The target is a bacterial HEAT repeat domain-containing protein.

Target sequence: MNPELKNLIDSFDSLDPKGQIRLLRALEELDAIEAYDQVRHWFLKTKDEKVKDEALKTLKSFDRKLQKVERQEARYSAKIARPIDNIDPFKSPYGSGRMQ

Starting binder sequence: SDEEKREKLIEAIYSVLEFLISRNGLADAMSDEELRELPKRIAKIFEDDDDDSDIALVLSIADAILSRRLGVDFSQEDRNEAAEIFLEVMSRQ

Predicted complex (target, then binder):
């Protein structure tokens, strides 16, 4: 984790609710997905409704980014997959079963 | 006014970013559009508050964003000079 990001995260409990909201906005701007579990912890523990709302917004932003990456990797994998390894259009004994 | 305070904050953040990028030979790492827009995005983090901004938090956020975006760990000497630049801009009339 980036040292400056870690310092920001470590400061959360010492900040007032305004500072906590600002830190959460910063994590969203940074796209700091590695802080996901920490933000979830703050979301569950905070008693301030505005901080809770901001933490949820941050988590939703992280979720959207993670879903995009997963879809892009799935598309790439499908594009480079070679269906021809699924040999034997006739289920021939050597095709294997192979395979598909 | 609130708009004048926000414009000064944007200018201060821009001056910090420009200094750090120039000092570290990173001028080609960010487009002119990114340099123009990033200070505005950082300042927006603070737009909903009525009180004076926490200068230490502004600088910490700007440092974290720039360090992460450029993959650079700025020296403490550069961070100290950036803080002096920020404060000088914020103190202008």
């Amino acid at each position: 984790m980036n040292p400056e990001l870690k310092n920001l995260i470590d400061s959360f409990d010492s900040l007032d609710p305004k500072g906590q909201i600002r830190l959460l906005r910063a994590l969203e701007e940074l796209d700091a997905i590695e802080a996901y579990d920490q933000v979830r912890h703050w979301f569950l523990k905070t008693k301030d409704e505005k901080v809770k709302d901001e933490a949820l917004k941050t988590l939703k932003s992280f979720d959207r980014k993670l879903q995009k990456v997963e879809r892009q990797e799935a598309r790439y994998s499908a594009k480079i997959a070679r269906p021809i390894d699924n040999i034997d259009p006739f289920k021939s004994p050597y095709g294997s079963g192979r395979m598909q | 006014s609130d708009e004048e305070k926000r414009e000064k904050l944007i200018e201060a953040i821009y001056s910090v970013l420009e200094f750090l990028i120039s000092r570290n030979g990173l001028a080609d790492a960010m487009s002119d559009e990114e340099l123009r827009e990033l200070p505005k995005r950082i300042a927006k983090i603070f737009e909903d508050d009525d009180d004076d901004s926490d200068i230490a938090l502004v600088l910490s956020i700007a440092d974290a964003i720039l360090s992460r975006r450029l993959g650079v760990d700025f020296s403490q000497e550069d961070r100290n000079e950036a803080a002096e630049i920020f404060l000088e801009v914020m103190s202008r009339q």

All structures and outcomes here are computed rather than measured, so every effect on binding is a prediction.

Trial 1 makes the binder mutation S67L, and the predicted effect is negative. S67, in binder helix 3, only grazes target N2, and with leucine there the binder cannot be placed reliably on the target. A bulky hydrophobic side chain may suit this polar spot poorly, although so faint a contact explains little. The starting design remains the parent sequence.

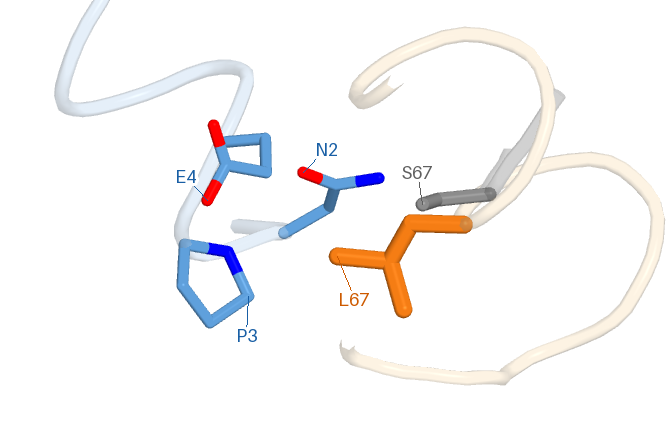
S67L beside target N2, P3 and E4, with the old side chain in gray, the new one in orange and target residues in blue. Throughout, dashed lines are the polar contacts of just the one model drawn; the text follows the consensus of the predictions, so the two can differ.

Trial 2, S60Y + R68F in helix 3, has a negative predicted effect. Binder R68 lies against target L30 and A32, hydrogen-bonds to the backbone of L30 and D31, and forms a salt bridge with E34. F68 touches target N2 and L30 but makes none of those polar links. Y60 rests on target L8, which serine hardly reaches, and hydrogen-bonds to S11 and the N7 backbone. Meanwhile, binder I61 leaves target L8 and A26 for R22, and binder L57 loses R22, so the new contacts may come at the expense of existing packing.

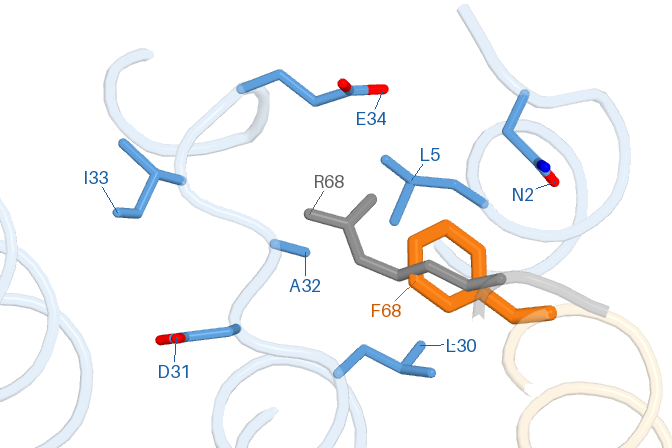
R68F among target N2, L30, D31, A32 and E34.

In trial 3, F46K + D48Q, the predicted effect is strongly negative. F46 in binder helix 2 leans on target R22, and D48 in the following loop pairs with target R25. The variant has no dependable binding mode. Adding a positive charge and removing a negative one beside two arginines is a plausible cause, though neither mutation is tested alone.

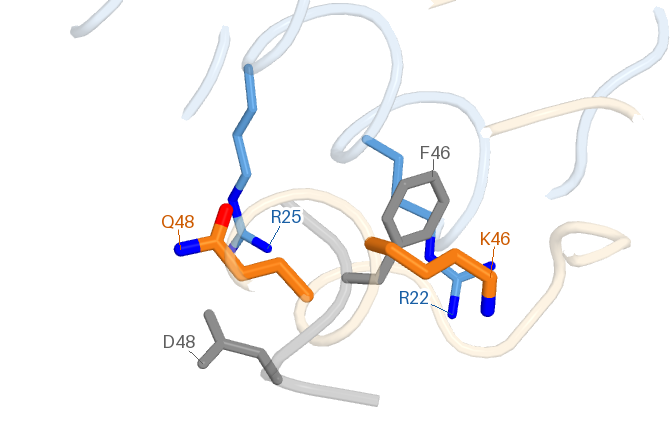
F46K + D48Q superimposed on the parent pose, with target R22 and R25.

Trial 4 combines D54E + R79M, with an essentially neutral predicted effect. The longer glutamate at loop position 54 turns a marginal contact with target R22 into a salt bridge. In helix 4, methionine gives up the bridge from R79 to target E4, while binder S67 comes into contact with E4. The gains and loss may cancel, or neither bridge may matter much. The parent sequence is unchanged.

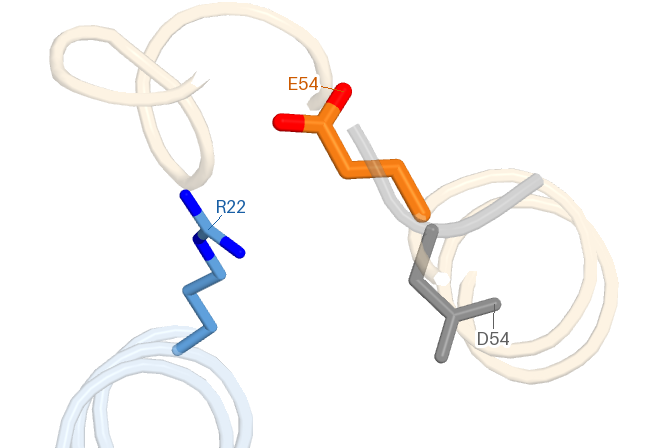
D54E next to target R22.

For trial 5, I45L + L57F + R79H, the predicted effect is negative. I45 in helix 2 fits against target R22, R25 and A26, L57 in helix 3 also meets R22, and binder R79 pairs with target E4. The variant's placement is too uncertain to assign new contacts. Positions 45 and 57 stay hydrophobic, which hints that shape matters around R22, but the histidine could also contribute.

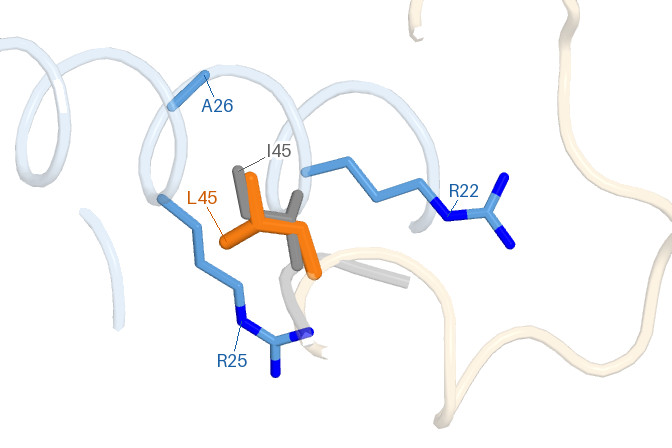
I45L overlaid on the parent pose, with target R22, R25 and A26.

Trial 6 introduces L38Y + R68F and has a strongly negative predicted effect. L38 in helix 2 only brushes target E29, and no convincing complex emerges to show what tyrosine does there. Phenylalanine cannot reproduce the hydrogen bonds of binder R68 or its bridge to target E34, and either new ring might be hard to accommodate.

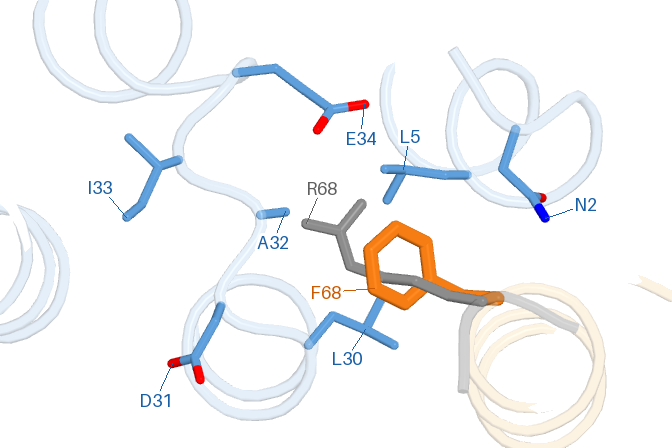
R68F with target N2, L5 and the stretch from L30 to E34.

The predicted effect of trial 7, D48A + I61T + R68F, is strongly negative. Along with the polar groups of R68, the binder loses the acid that pairs with target R25. Threonine also puts a smaller, more polar side chain where I61 in helix 3 meets the nonpolar target residues L8 and A26. Any of these could explain why the model finds no settled arrangement.

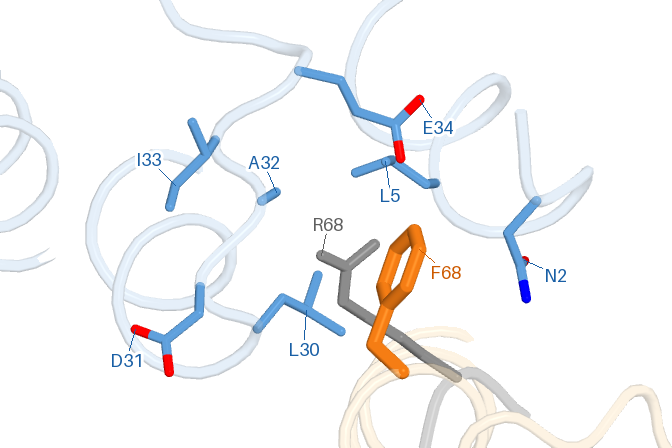
R68F near target L30, D31, A32 and E34.

Trial 8 tests R41E + I65T + R79L, and its predicted effect is strongly negative. In the parent sequence, R41 in helix 2 forms a salt bridge with target E29, I65 in helix 3 covers target E29 and L30, and R79 pairs with target E4. The variant cannot be positioned with confidence. Charge repulsion at 41 and reduced hydrophobic contact at 65 are reasonable suspects, while the loss of R79 is tolerated in trial 4.

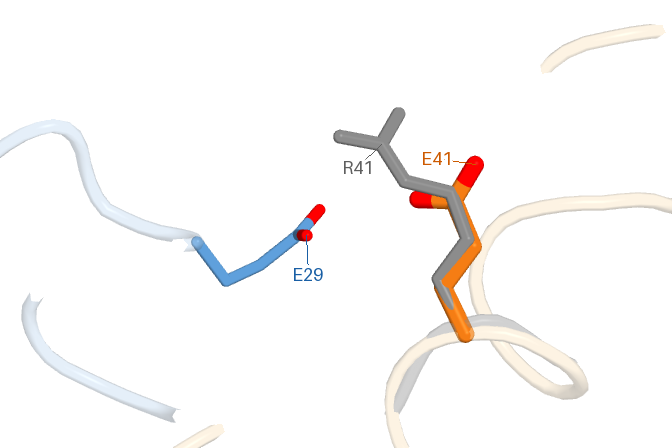
R41E placed on the parent pose, beside target E29.

Trial 9, S67G alone, gives a negative predicted effect. The light touch of serine on target N2 hardly accounts for this, and the variant yields no trustworthy pose. Glycine tends to destabilize helices, so the cost may lie in a looser helix 3.

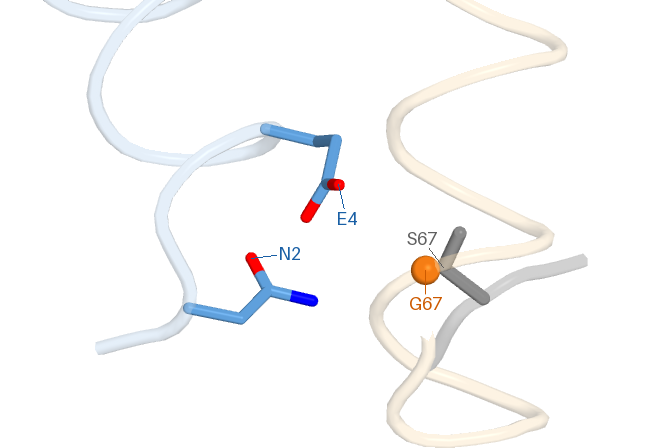
S67G with target N2 and E4.

With S53K + R68W in trial 10, the predicted effect is strongly negative. Loop residue S53 is just within reach of target R22, so lysine may bring like charges together. Tryptophan puts a large, rigid ring where the flexible R68 reaches target E34 and the backbone of L30 and D31. The binding mode becomes uncertain, and the two contributions cannot be separated.

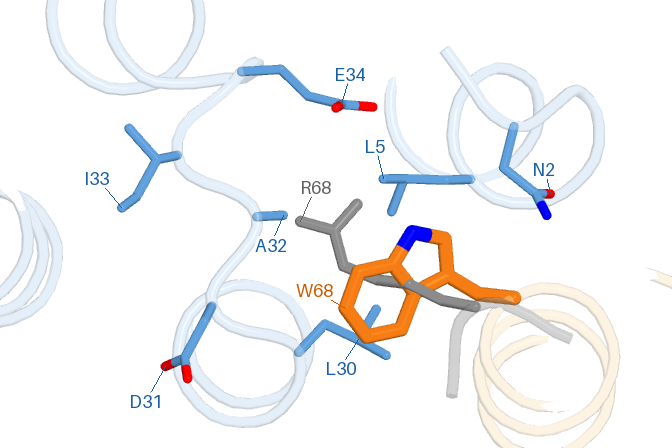
R68W among target N2, L5, L30 and E34.

Trial 11 changes helix 3 through I65Q + S67P + R68K, with a strongly negative predicted effect. No reliable complex results. Glutamine puts a polar group where I65 meets target E29 and L30, and lysine keeps the charge of R68 with less hydrogen-bonding capacity. Proline, replacing the serine near target N2, may distort the helix that carries them both.

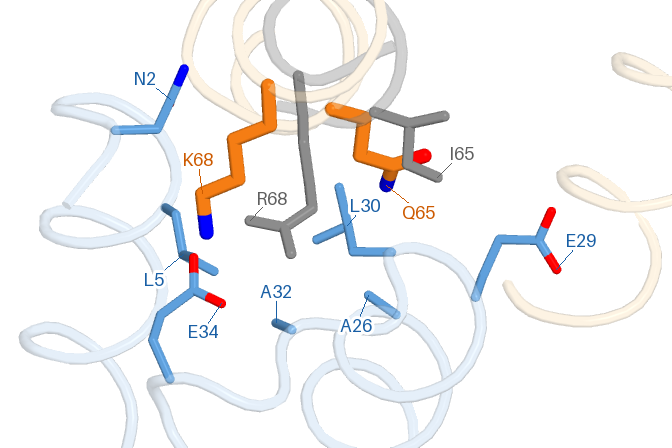
I65Q + R68K superimposed on the parent pose, with target A26, E29, L30 and E34.

Trial 12, S53T + S67A, is about neutral in its predicted effect. Threonine loses the faint loop contact with target R22, and alanine rests against target E4 where serine skims N2. The hydroxyl at 67 therefore seems dispensable here. Taken with the leucine and glycine results, this suggests a preference for a small residue compatible with a helix. Neither mutation is kept.

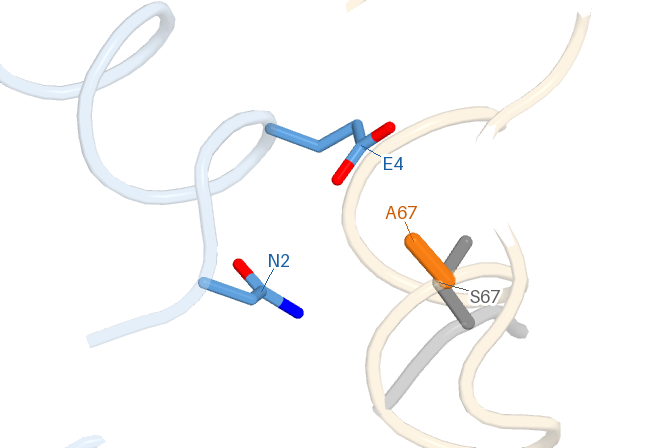
S67A alongside target N2 and E4.

Trial 13 applies D50Y + R68V + R79Y, and the predicted effect is strongly positive. V68 gives up arginine's polar links and sits against target N2 and L30. Loop residue Y50 just reaches target R22, where aspartate has no lasting contact, and Y79 loses the bridge to target E4 without a steady replacement. The salt bridge to target R25 passes from binder D48 to E47, and binder D49 gains a backbone hydrogen bond to target R22.

The polar links of R68 are evidently not essential. Compact valine may fit beside L30 better than an aromatic ring, or the rearranged loop contacts may supply the gain, but no mutation is isolated. All three are carried into the new parent sequence.

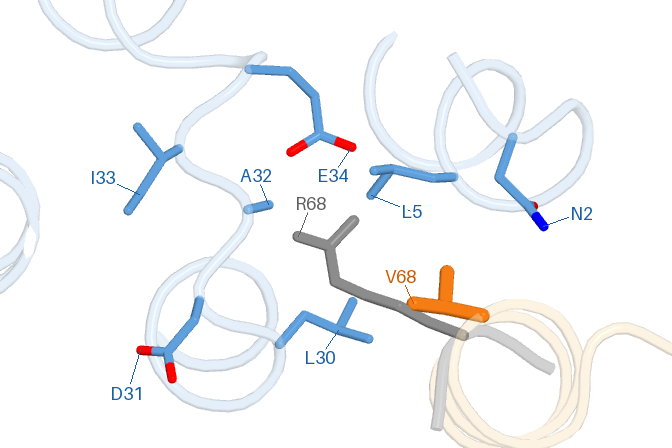
R68V with target N2, L5, L30 and E34.

Trial 14, Y50H + D63Y, has a positive predicted effect. D63 in helix 3 holds its negative charge close to target E4, whereas the uncharged tyrosine touches E4 only lightly. H50 makes no persistent target contact. Binder D48 now bridges to both target R22 and R25, as binder E47 lets go of R25. Relief of repulsion at E4 is a likely explanation, though the loop change may share the credit. This variant becomes the parent sequence.

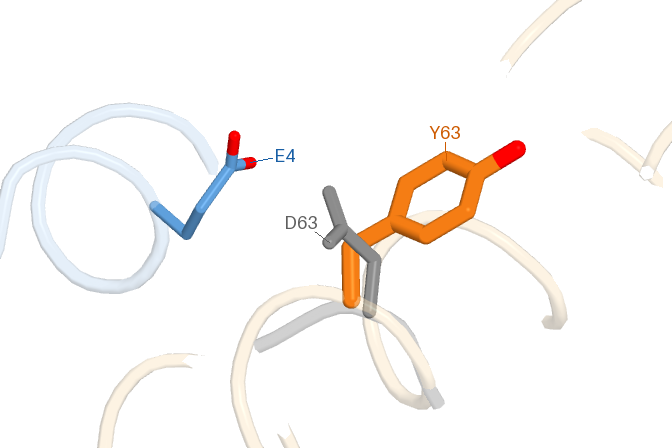
D63Y beside target E4.

In trial 15, the single mutation D49P has a strongly negative predicted effect. Binder D49 forms a salt bridge with target K18 and a backbone hydrogen bond to R22. Proline, which has neither a charge nor a backbone NH, keeps only a glancing contact with R22. Neighboring D48 also loses its bridges to target R22 and R25, suggesting that proline disturbs the shape of the acidic loop as well as removing a charge.

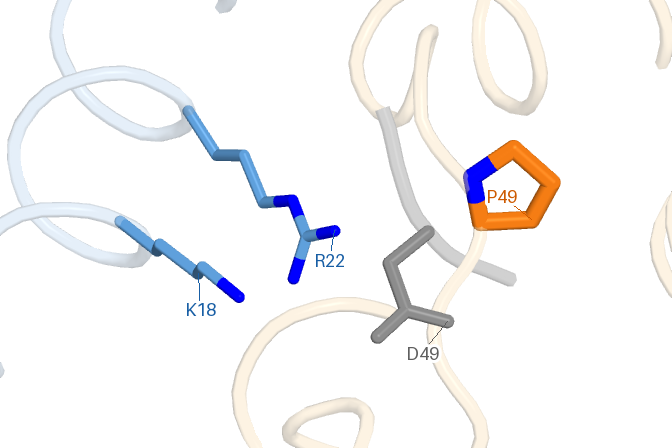
D49P with target K18 and R22.

Trial 16 pairs I61L + I65V in helix 3, for a strongly negative predicted effect. I61 contacts target L8 and A26, and I65 contacts target L30, while the variant has no well-defined docking position. Leucine moves a branch point and valine removes a carbon. Hydrophobicity alone thus appears insufficient, with the shape of isoleucine mattering at one or both positions.

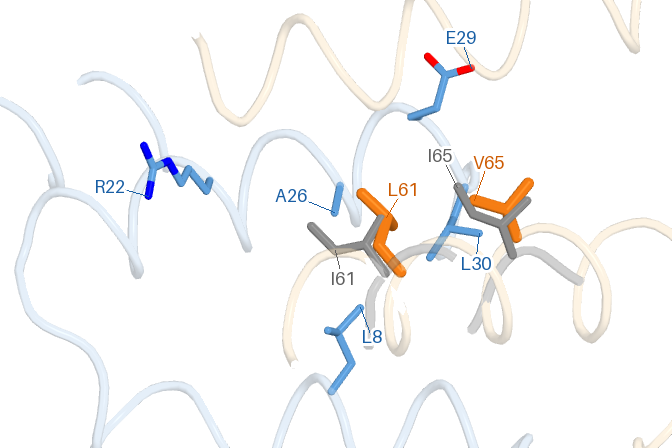
I61L + I65V facing target L8, R22, A26, E29 and L30.

The predicted effect of F46M in trial 17 is positive. Like phenylalanine, methionine at this helix 2 position lies against target R22, and the residue now also makes a backbone hydrogen bond to it. The flexible, unbranched side chain may let the arginine approach the main chain more closely. As the only change, F46M earns the credit and joins the parent sequence.

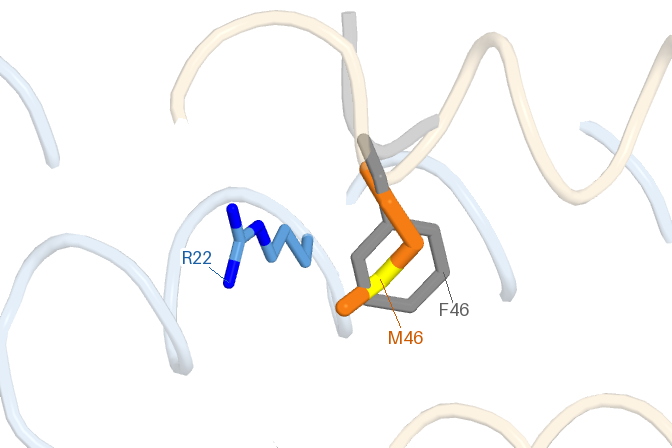
F46M next to target R22.

Trial 18 makes D52S + S67G + V68K, and the predicted effect is strongly negative. Loop position 52 has no stable target contact before or after. S67, which in this parent hydrogen-bonds to target N2 and touches E4, gives way to a glycine with only a backbone bond to N2. K68 keeps target L30 and gains a bridge to E34, but loses N2. Hydrogen bonds from binder I45 to target R25 and from binder R69 to the target E29 backbone also disappear. The new bridge apparently cannot offset these losses, to which a more flexible helix may contribute.

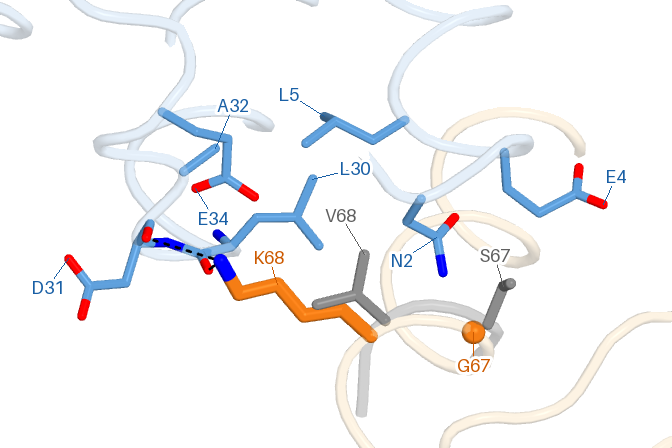
S67G + V68K among target N2, E4, L30 and E34.

For I45A + D73S in trial 19, the predicted effect is strongly negative. Binder I45 spans target R22, R25 and A26 and makes a backbone hydrogen bond to R25, whereas loop residue D73 has no consistent target contact. The variant cannot be docked reliably. Losing most of the side chain at 45 is the likelier cause, though an effect of D73S on the binder's fold is not excluded.

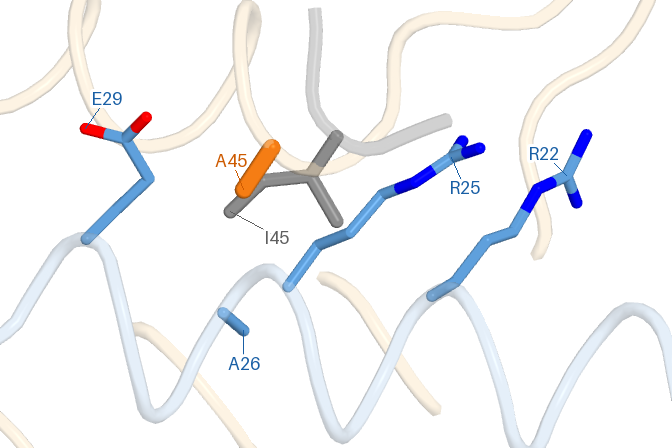
I45A with target R22, R25, A26 and E29.

The best design overall comes from trial 17 and differs from the start by F46M + D50H + D63Y + R68V + R79Y. Their combined predicted effect is strongly positive, and the interface is modeled with confidence.

Final binder sequence: SDEEKREKLIEAIYSVLEFLISRNGLADAMSDEELRELPKRIAKIMEDDHDDSDIALVLSIAYAILSVRLGVDFSQEDYNEAAEIFLEVMSRQ

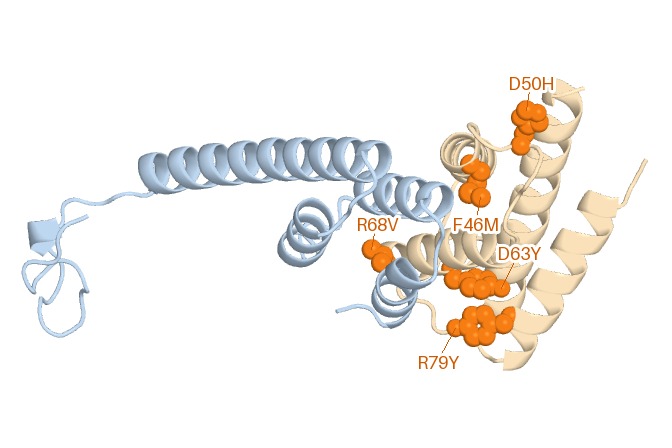
The whole final complex, with the target in pale blue, the binder in pale orange and the side chains that differ from the start as orange spheres.

Against this target, the predictions favor a closely fitted hydrophobic center: binder I45 against target R22, R25 and A26, L57 against target L15, G19 and R22, I61 against target L8 and A26, and I65 against target L30. Every variant that alters these binder residues fares worse, even with conservative replacements, although each carries more than one mutation.

Around the target's basic K18, R22 and R25, they favor an acidic binder loop, especially D49, with methionine preferred to phenylalanine at 46. Target E29 is matched by binder R41 and R69. Near target E4, uncharged side chains appear to suit: in the final model, binder Y63, A64, S67, F74 and Y79 all contact it, with Y79 making a hydrogen bond not seen when it is introduced. Near target N2 and L30, the favored pattern is serine or perhaps alanine at binder position 67 and compact valine at 68.

The predictions argue against proline at binder position 49 and glycine or leucine at 67. More tentatively, since the evidence comes from combined mutations, they disfavor positive charge at 46 or 53, negative charge at 41 or 63, smaller or polar residues in the hydrophobic center, and aromatic residues or lysine at 68.